# Nanobody substitutions against a bacterial DUF2185 domain-containing protein

The target is a bacterial DUF2185 domain-containing protein: MNVDPNRKAYVCIHVFDNTRPINLVSRPDGDWCFLCGEEHDDDASQYRVVGIGHLFDRDNSLLELKDLQPDWEAERAAPRGAWLRTRCEFDD

The starting nanobody, numbered sequentially along its chain, is: EVQLVESGGGLVQPGRSLTLSCAASGFISSILGMGWYRQAPGKQRELVAAIIAGKPLYADSVKGRFTISRDNAKNSIYLQMNSLRPEDTALYYCAADLKYEPGLYWGQGTQVTVSS

Predicted complex (target, then binder):
Amino acid sequence: MNVDPNRKAYVCIHVFDNTRPINLVSRPDGDWCFLCGEEHDDDASQYRVVGIGHLFDRDNSLLELKDLQPDWEAERAAPRGAWLRTRCEFDD
Amino acid sequence: EVQLVESGGGLVQPGRSLTLSCAASGFISSILGMGWYRQAPGKQRELVAAIIAGKPLYADSVKGRFTISRDNAKNSIYLQMNSLRPEDTALYYCAADLKYEPGLYWGQGTQVTVSS
Repeated sequence: MNVDPNRKAYVCIHVFDNTRPINLVSRPDGDWCFLCGEEHDDDASQYRVVGIGHLFDRDNSLLELKDLQPDWEAERAAPRGAWLRTRCEFDD
Repeated sequence: EVQLVESGGGLVQPGRSLTLSCAASGFISSILGMGWYRQAPGKQRELVAAIIAGKPLYADSVKGRFTISRDNAKNSIYLQMNSLRPEDTALYYCAADLKYEPGLYWGQGTQVTVSS
């Protein structure tokens, strides 16, 4: 199923500012999160919202994740590397 | 179209508590997320709290004092504000981010005044 390019997604500030690559893509509750995969300050200001189409245009290796299921995530060790898909972990 | 209605603001003494509410109506399935912002006189509007990917996140200035929560059955978010200080005085806005539309959708705001 194709993802509507106008769909909004969460990004961490490092992905937003393009200071780190996208190495973690997560779909908690069916949302889209595109993250650097590294540790962040636990602060609401560290997140932004963007149209998902801009992210696919920026990094076309993300296109293979169009079928990433709700409540799953994909992580890679480096840009353009292989994605490892796992279910999202939920805290108690 | 989405409507946001805030309530719960008021005048309170320092150290007291208030609970703000924001109810969403209309095309609720279009909502990506909701959060609370505030604007004090002469200052820029700032994010106070939001639920991002199911995780409550806070501005540093309110951590440990404010708690955001969500009631999905009522399509509402709440802000429990404890240990209020004069510097928390501001107009508090509910905001919604819509899945397929640019920008944020804002409520009218509810005034919180903390004064002895």

All structures and outcomes here are computed predictions, and none has been tested experimentally.

## 1. L57->Y

The CDR2 substitution L57->Y weakens the modelled interaction. Leucine rests against target D42, A44 and Y47, whereas the mutant has no reliable placement. A tyrosine ring is probably too bulky for this space, and the starting design remains the parent.

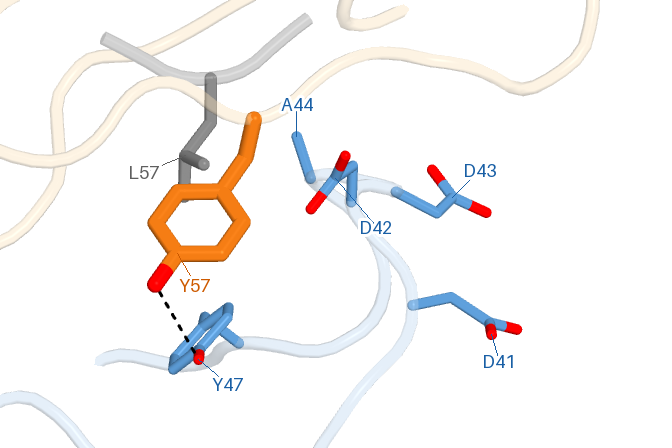
L57->Y beside target D41, D42, D43, A44 and Y47, with the old side chain gray, the new one orange and target residues blue. Dashes in these pictures mark polar contacts in a single prediction; the text follows the consensus of the predictions, so the two can differ.

## 2. I28->T and L98->S

Pairing I28->T in CDR1 with L98->S in CDR3 gives a weaker modelled interaction. In the parent, I28 has no consistent target contact and the L98 backbone hydrogen-bonds to target K8. Serine could make that bond too, but the mutant's pose is uncertain. Losing hydrophobic bulk may unsettle either loop, and neither substitution is kept.

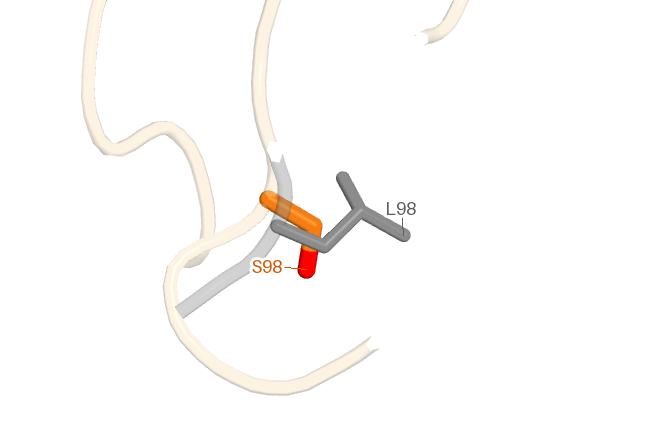
L98->S, with no target residue near enough to draw.

## 3. Y100->N

With Y100->N in CDR3, the modelled interaction gets weaker. Tyrosine lies against target D4 and R7, and the mutant cannot be placed with confidence. Asparagine probably offers too little surface to replace the ring, so Y100 stays.

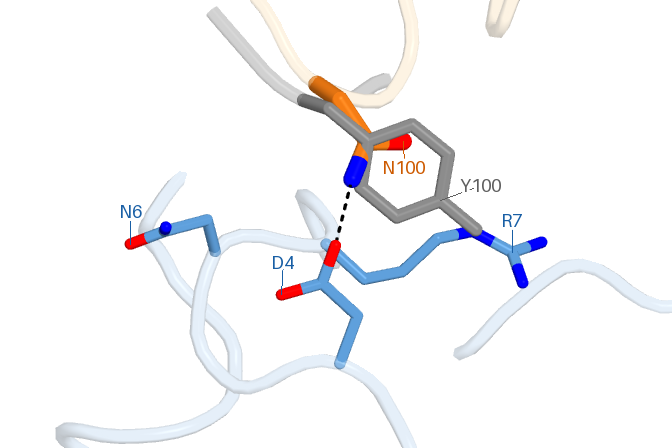
Y100->N beside target D4, N6 and R7.

## 4. S30->D

S30->D in CDR1 leaves the modelled interaction about the same. Neither residue contacts the target consistently, so the added charge apparently finds no partner. The parent keeps serine.

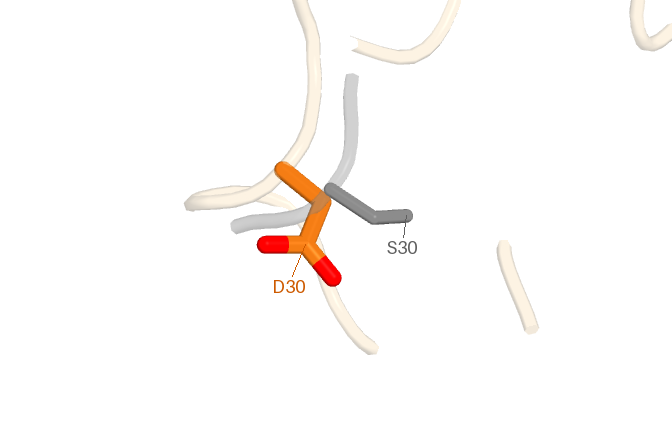
S30->D, with no target residue close enough to show.

## 5. L98->G and K99->Y

The modelled interaction weakens when CDR3 takes L98->G and K99->Y together. Both parent residues hydrogen-bond to target K8 through their backbones, and K99 also lies against the similarly charged target R7. Tyrosine removes that repulsion, yet the mutant has no dependable pose. Glycine may loosen the loop, or the ring may fit poorly; both are dropped.

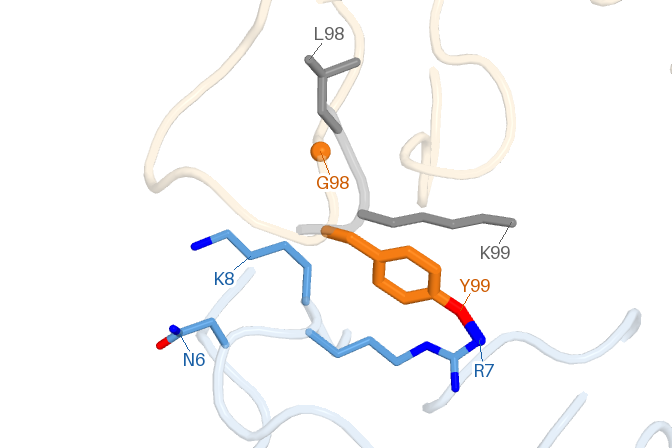
L98->G and K99->Y near target N6, R7 and K8.

## 6. I51->F and Y58->Q

Combining I51->F and Y58->Q in CDR2 makes the modelled interaction much stronger, and this mutant becomes the parent. The substituted positions keep their contacts: 51 only grazes target Y10, and 58 makes a backbone-to-backbone hydrogen bond with target A44.

The differences appear around them. Binder I52 now meets target A44, binder A53 meets target Y10, and binder D60 meets target D43, while binder K99 stops leaning on target R7. CDR2 seems to settle more snugly, though neither substitution can be credited alone.

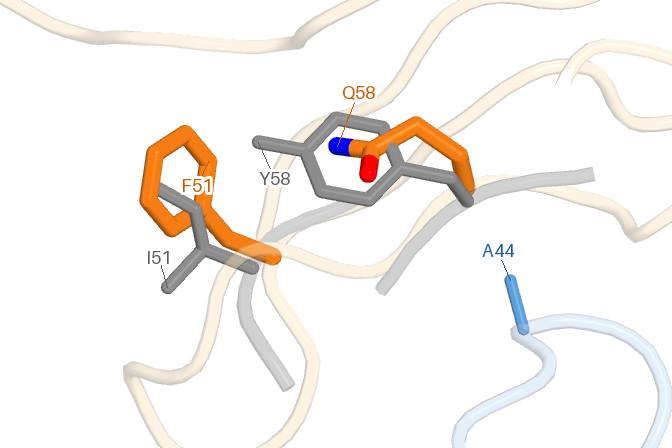
I51->F and Y58->Q with target A44.

## 7. I52->M

I52->M in CDR2 yields a weaker modelled interaction than the new parent's. Methionine keeps target Y10 and Y47 but trades A44 for R48. Binder D60 also loses its packing with target D43, and binder K99 returns to target R7. A flexible chain may fill this site less neatly than branched isoleucine, which stays.

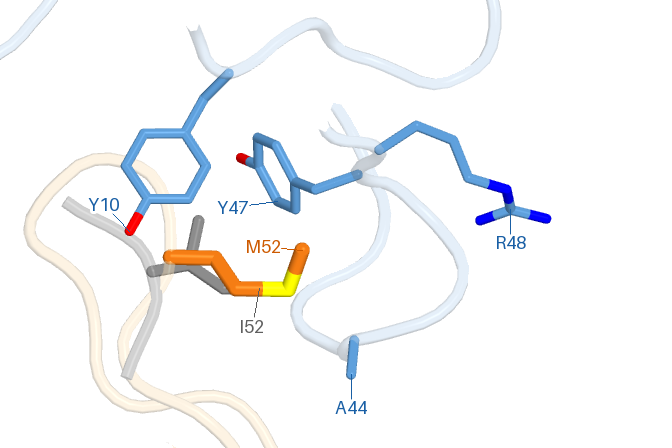
I52->M among target Y10, A44, Y47 and R48.

## 8. Q58->H

The modelled interaction gets weaker with Q58->H in CDR2. The backbone bond to target A44 survives, but binder D60 again slips off target D43 and binder K99 rests on target R7. The ring may shift how the nanobody sits, and glutamine is retained.

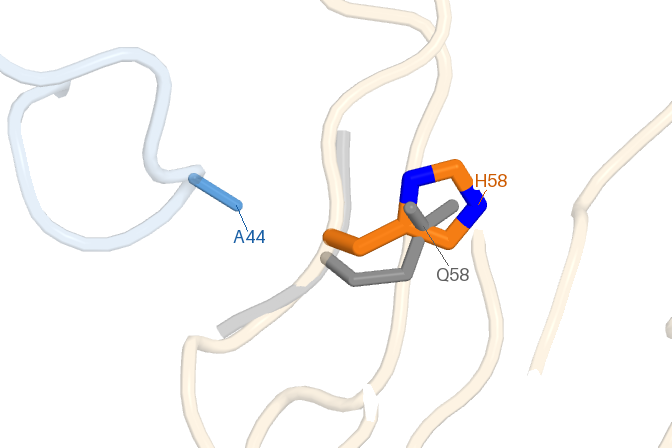
Q58->H beside target A44.

## 9. Q58->F

At the same position, Q58->F makes the modelled interaction much weaker. Phenylalanine loses the backbone bond and only brushes target D43 and A44. Binder A53, D60 and D97 lose their packing on target Y10, D43 and V49 respectively, while binder K63 gains target D43 and K99 regains R7. A hydrophobic ring here appears to disturb the wider interface, so the parent stands.

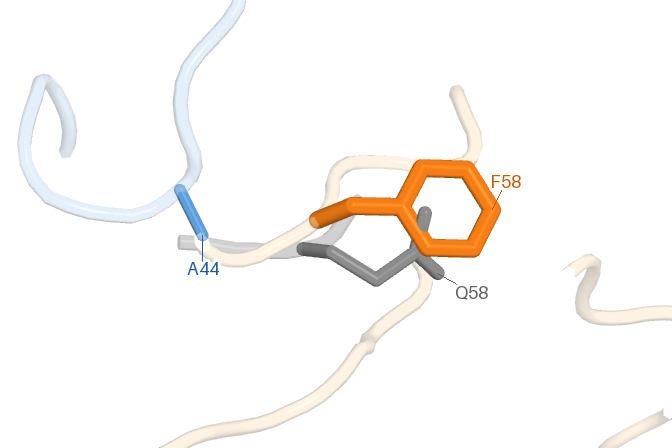
Q58->F beside target A44.

## 10. K55->Y

After K55->Y in CDR2, the modelled interaction is essentially unchanged. A salt bridge with target D42 gives way to a glancing contact with target E89, suggesting that this ion pair is dispensable. Lysine is carried forward.

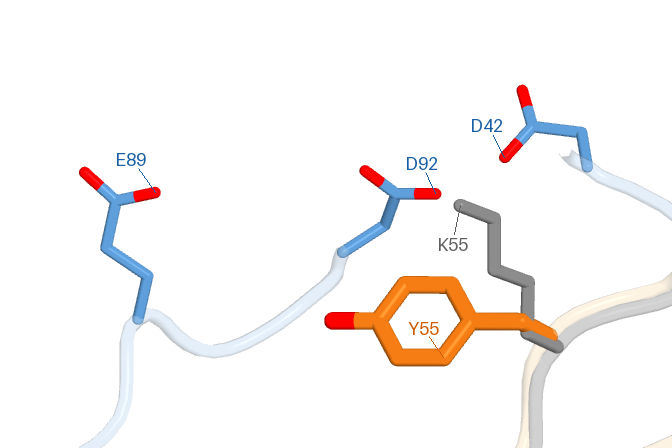
K55->Y with target D42, E89 and D92.

## 11. I52->Q

I52->Q in CDR2 greatly weakens the modelled interaction. Isoleucine nestles against target Y10, A44 and Y47, while the mutant has no trustworthy pose. Burying a polar amide among those side chains is probably costly, and the substitution is discarded.

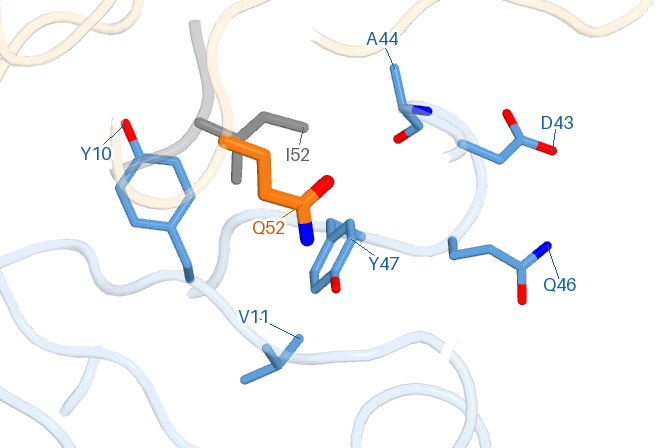
I52->Q laid onto the parent's pose, with target residues including Y10, A44 and Y47.

## 12. G33->S

With G33->S in CDR1, the modelled interaction gets stronger. Glycine hardly reaches target Y10, whereas serine sits against it. The small side chain plausibly fills a gap and may also steady the backbone. This mutant becomes the parent.

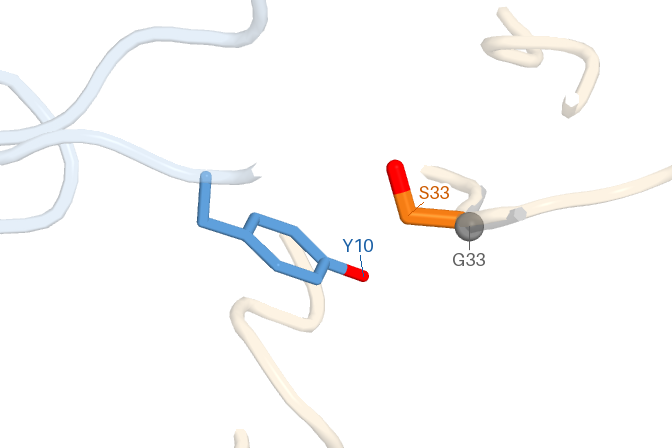
G33->S beside target Y10.

## 13. Y100->Q and P102->Q

The CDR3 pair Y100->Q and P102->Q leaves the modelled interaction far weaker. In the parent, Y100 covers target D4 and R7, and P102 skims target K8; the mutant's placement is unreliable. Losing the aromatic surface, proline's rigidity or both could be responsible. Neither substitution is kept.

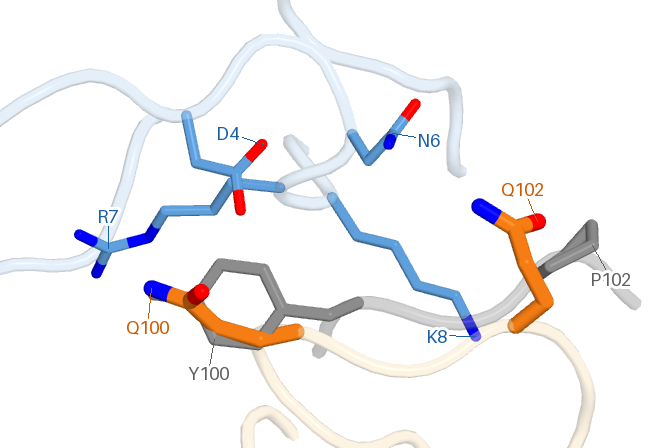
Y100->Q and P102->Q near target D4, N6, R7 and K8.

## 14. I52->Y

A weaker modelled interaction follows I52->Y in CDR2. In this parent, isoleucine contacts target Y10 and Y47, and tyrosine adds A44 and V49. Binder L57 also gains target D43, and binder D60 escapes the like charge of target D41. These seemingly helpful changes do not explain the result, and isoleucine stays.

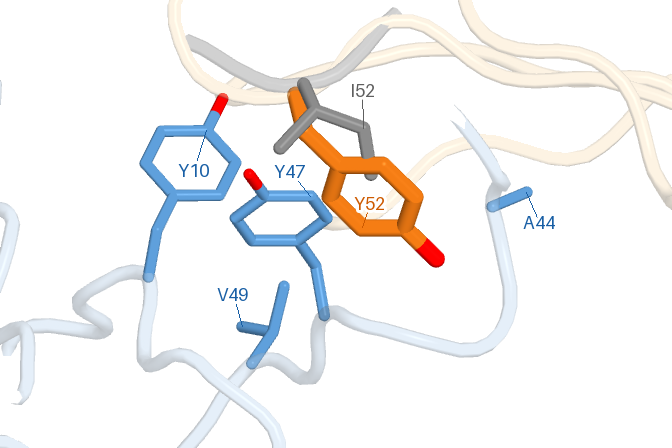
I52->Y among target Y10, A44, Y47 and V49.

## 15. Q58->F

Repeated on the parent carrying S33, Q58->F again weakens the modelled interaction sharply. Q58 holds target A44 through its backbone, and this time the mutant has no credible pose. The serine evidently does not compensate, so glutamine remains.

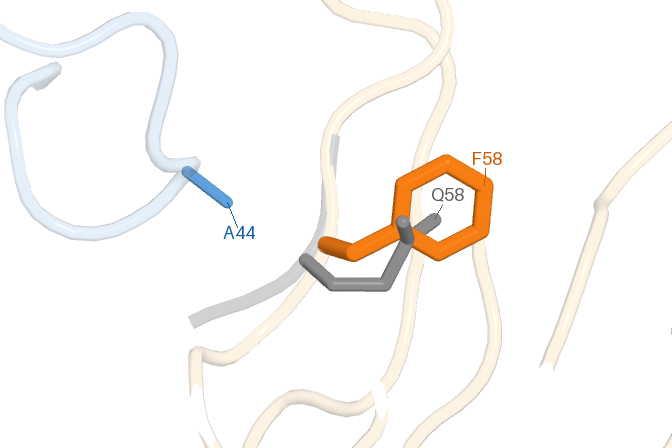
Q58->F with target A44.

## 16. L32->F

The modelled interaction becomes much weaker with L32->F in CDR1. Leucine fits against target K8 and Y10, and its backbone hydrogen-bonds to Y10. Phenylalanine extends the packing to target A9 and V49, but that bond disappears, as does the one from the binder G103 backbone to target K8. The larger ring probably pushes these partners apart. The parent keeps leucine.

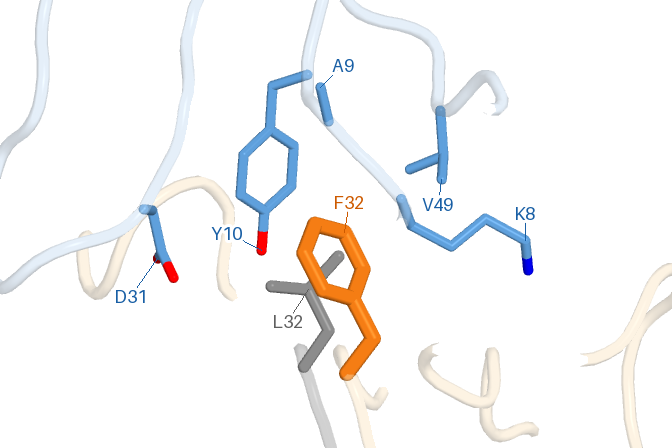
L32->F among target K8, A9, Y10, D31 and V49.

## 17. P102->E

P102->E in CDR3 produces a far weaker modelled interaction. Both residues only graze target K8, so direct contacts do not account for it. Proline, which is retained, may shape the loop so that the neighbouring binder E101 and G103 backbones can bond to K8.

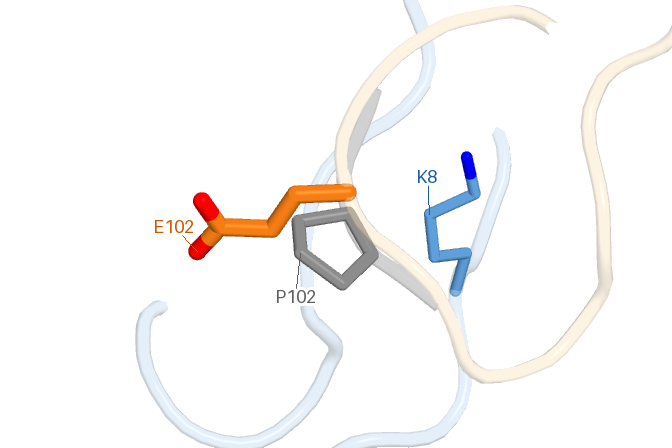
P102->E beside target K8.

## 18. G54->R

G54->R in CDR2 strengthens the modelled interaction. Glycine has no lasting target contact, whereas arginine lies along target P28, D29 and F90 and forms a salt bridge with D29. Its length and positive charge appear to suit this acidic loop patch, and the substitution is kept.

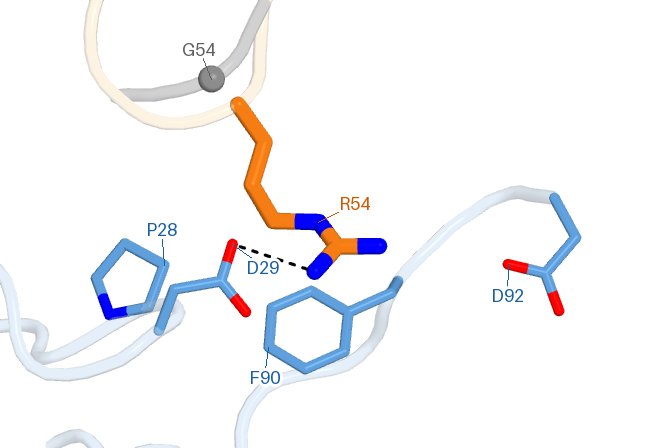
G54->R with target P28, D29, F90 and D92.

## What the target wants from a binder

The best design carries G33->S, I51->F, G54->R and Y58->Q, and its modelled interaction is much stronger than the starting design's, with a confidently predicted interface.

Its sequence is: EVQLVESGGGLVQPGRSLTLSCAASGFISSILSMGWYRQAPGKQRELVAAFIARKPLQADSVKGRFTISRDNAKNSIYLQMNSLRPEDTALYYCAADLKYEPGLYWGQGTQVTVSS

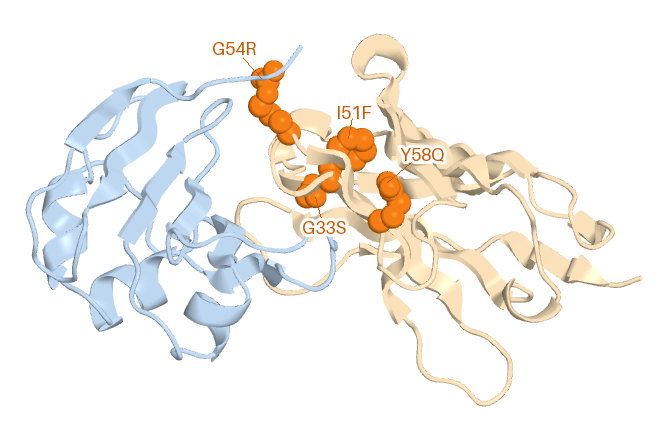
The whole final complex, with the target pale blue, the binder pale orange and side chains that differ from the start as orange spheres.

The predictions favor a binder built around target K8 and Y10, both in strands. K8 receives a salt bridge from binder D97 and backbone hydrogen bonds from L98, K99, E101 and G103. Keeping this CDR3 intact is favored, including P102, probably for shape, and aromatic Y100 against target D4 and R7.

Around target Y10, A44 and Y47, the preference is for medium-sized aliphatic side chains at binder L32, I52 and L57, with small S33 and A53 against Y10. Glutamine at binder 58, introduced together with F51, does better than histidine or phenylalanine. Arginine at 54 extends the interface to target D29, while positions 30 and 55 tolerate the substitutions tried.

The predictions disfavor aromatic rings at binder 32, 52 and 57, methionine or glutamine at 52, asparagine at 100 and glutamate at 102. Extra bulk that touches more target residues is no guarantee of a stronger modelled interaction, especially when it costs backbone hydrogen bonds.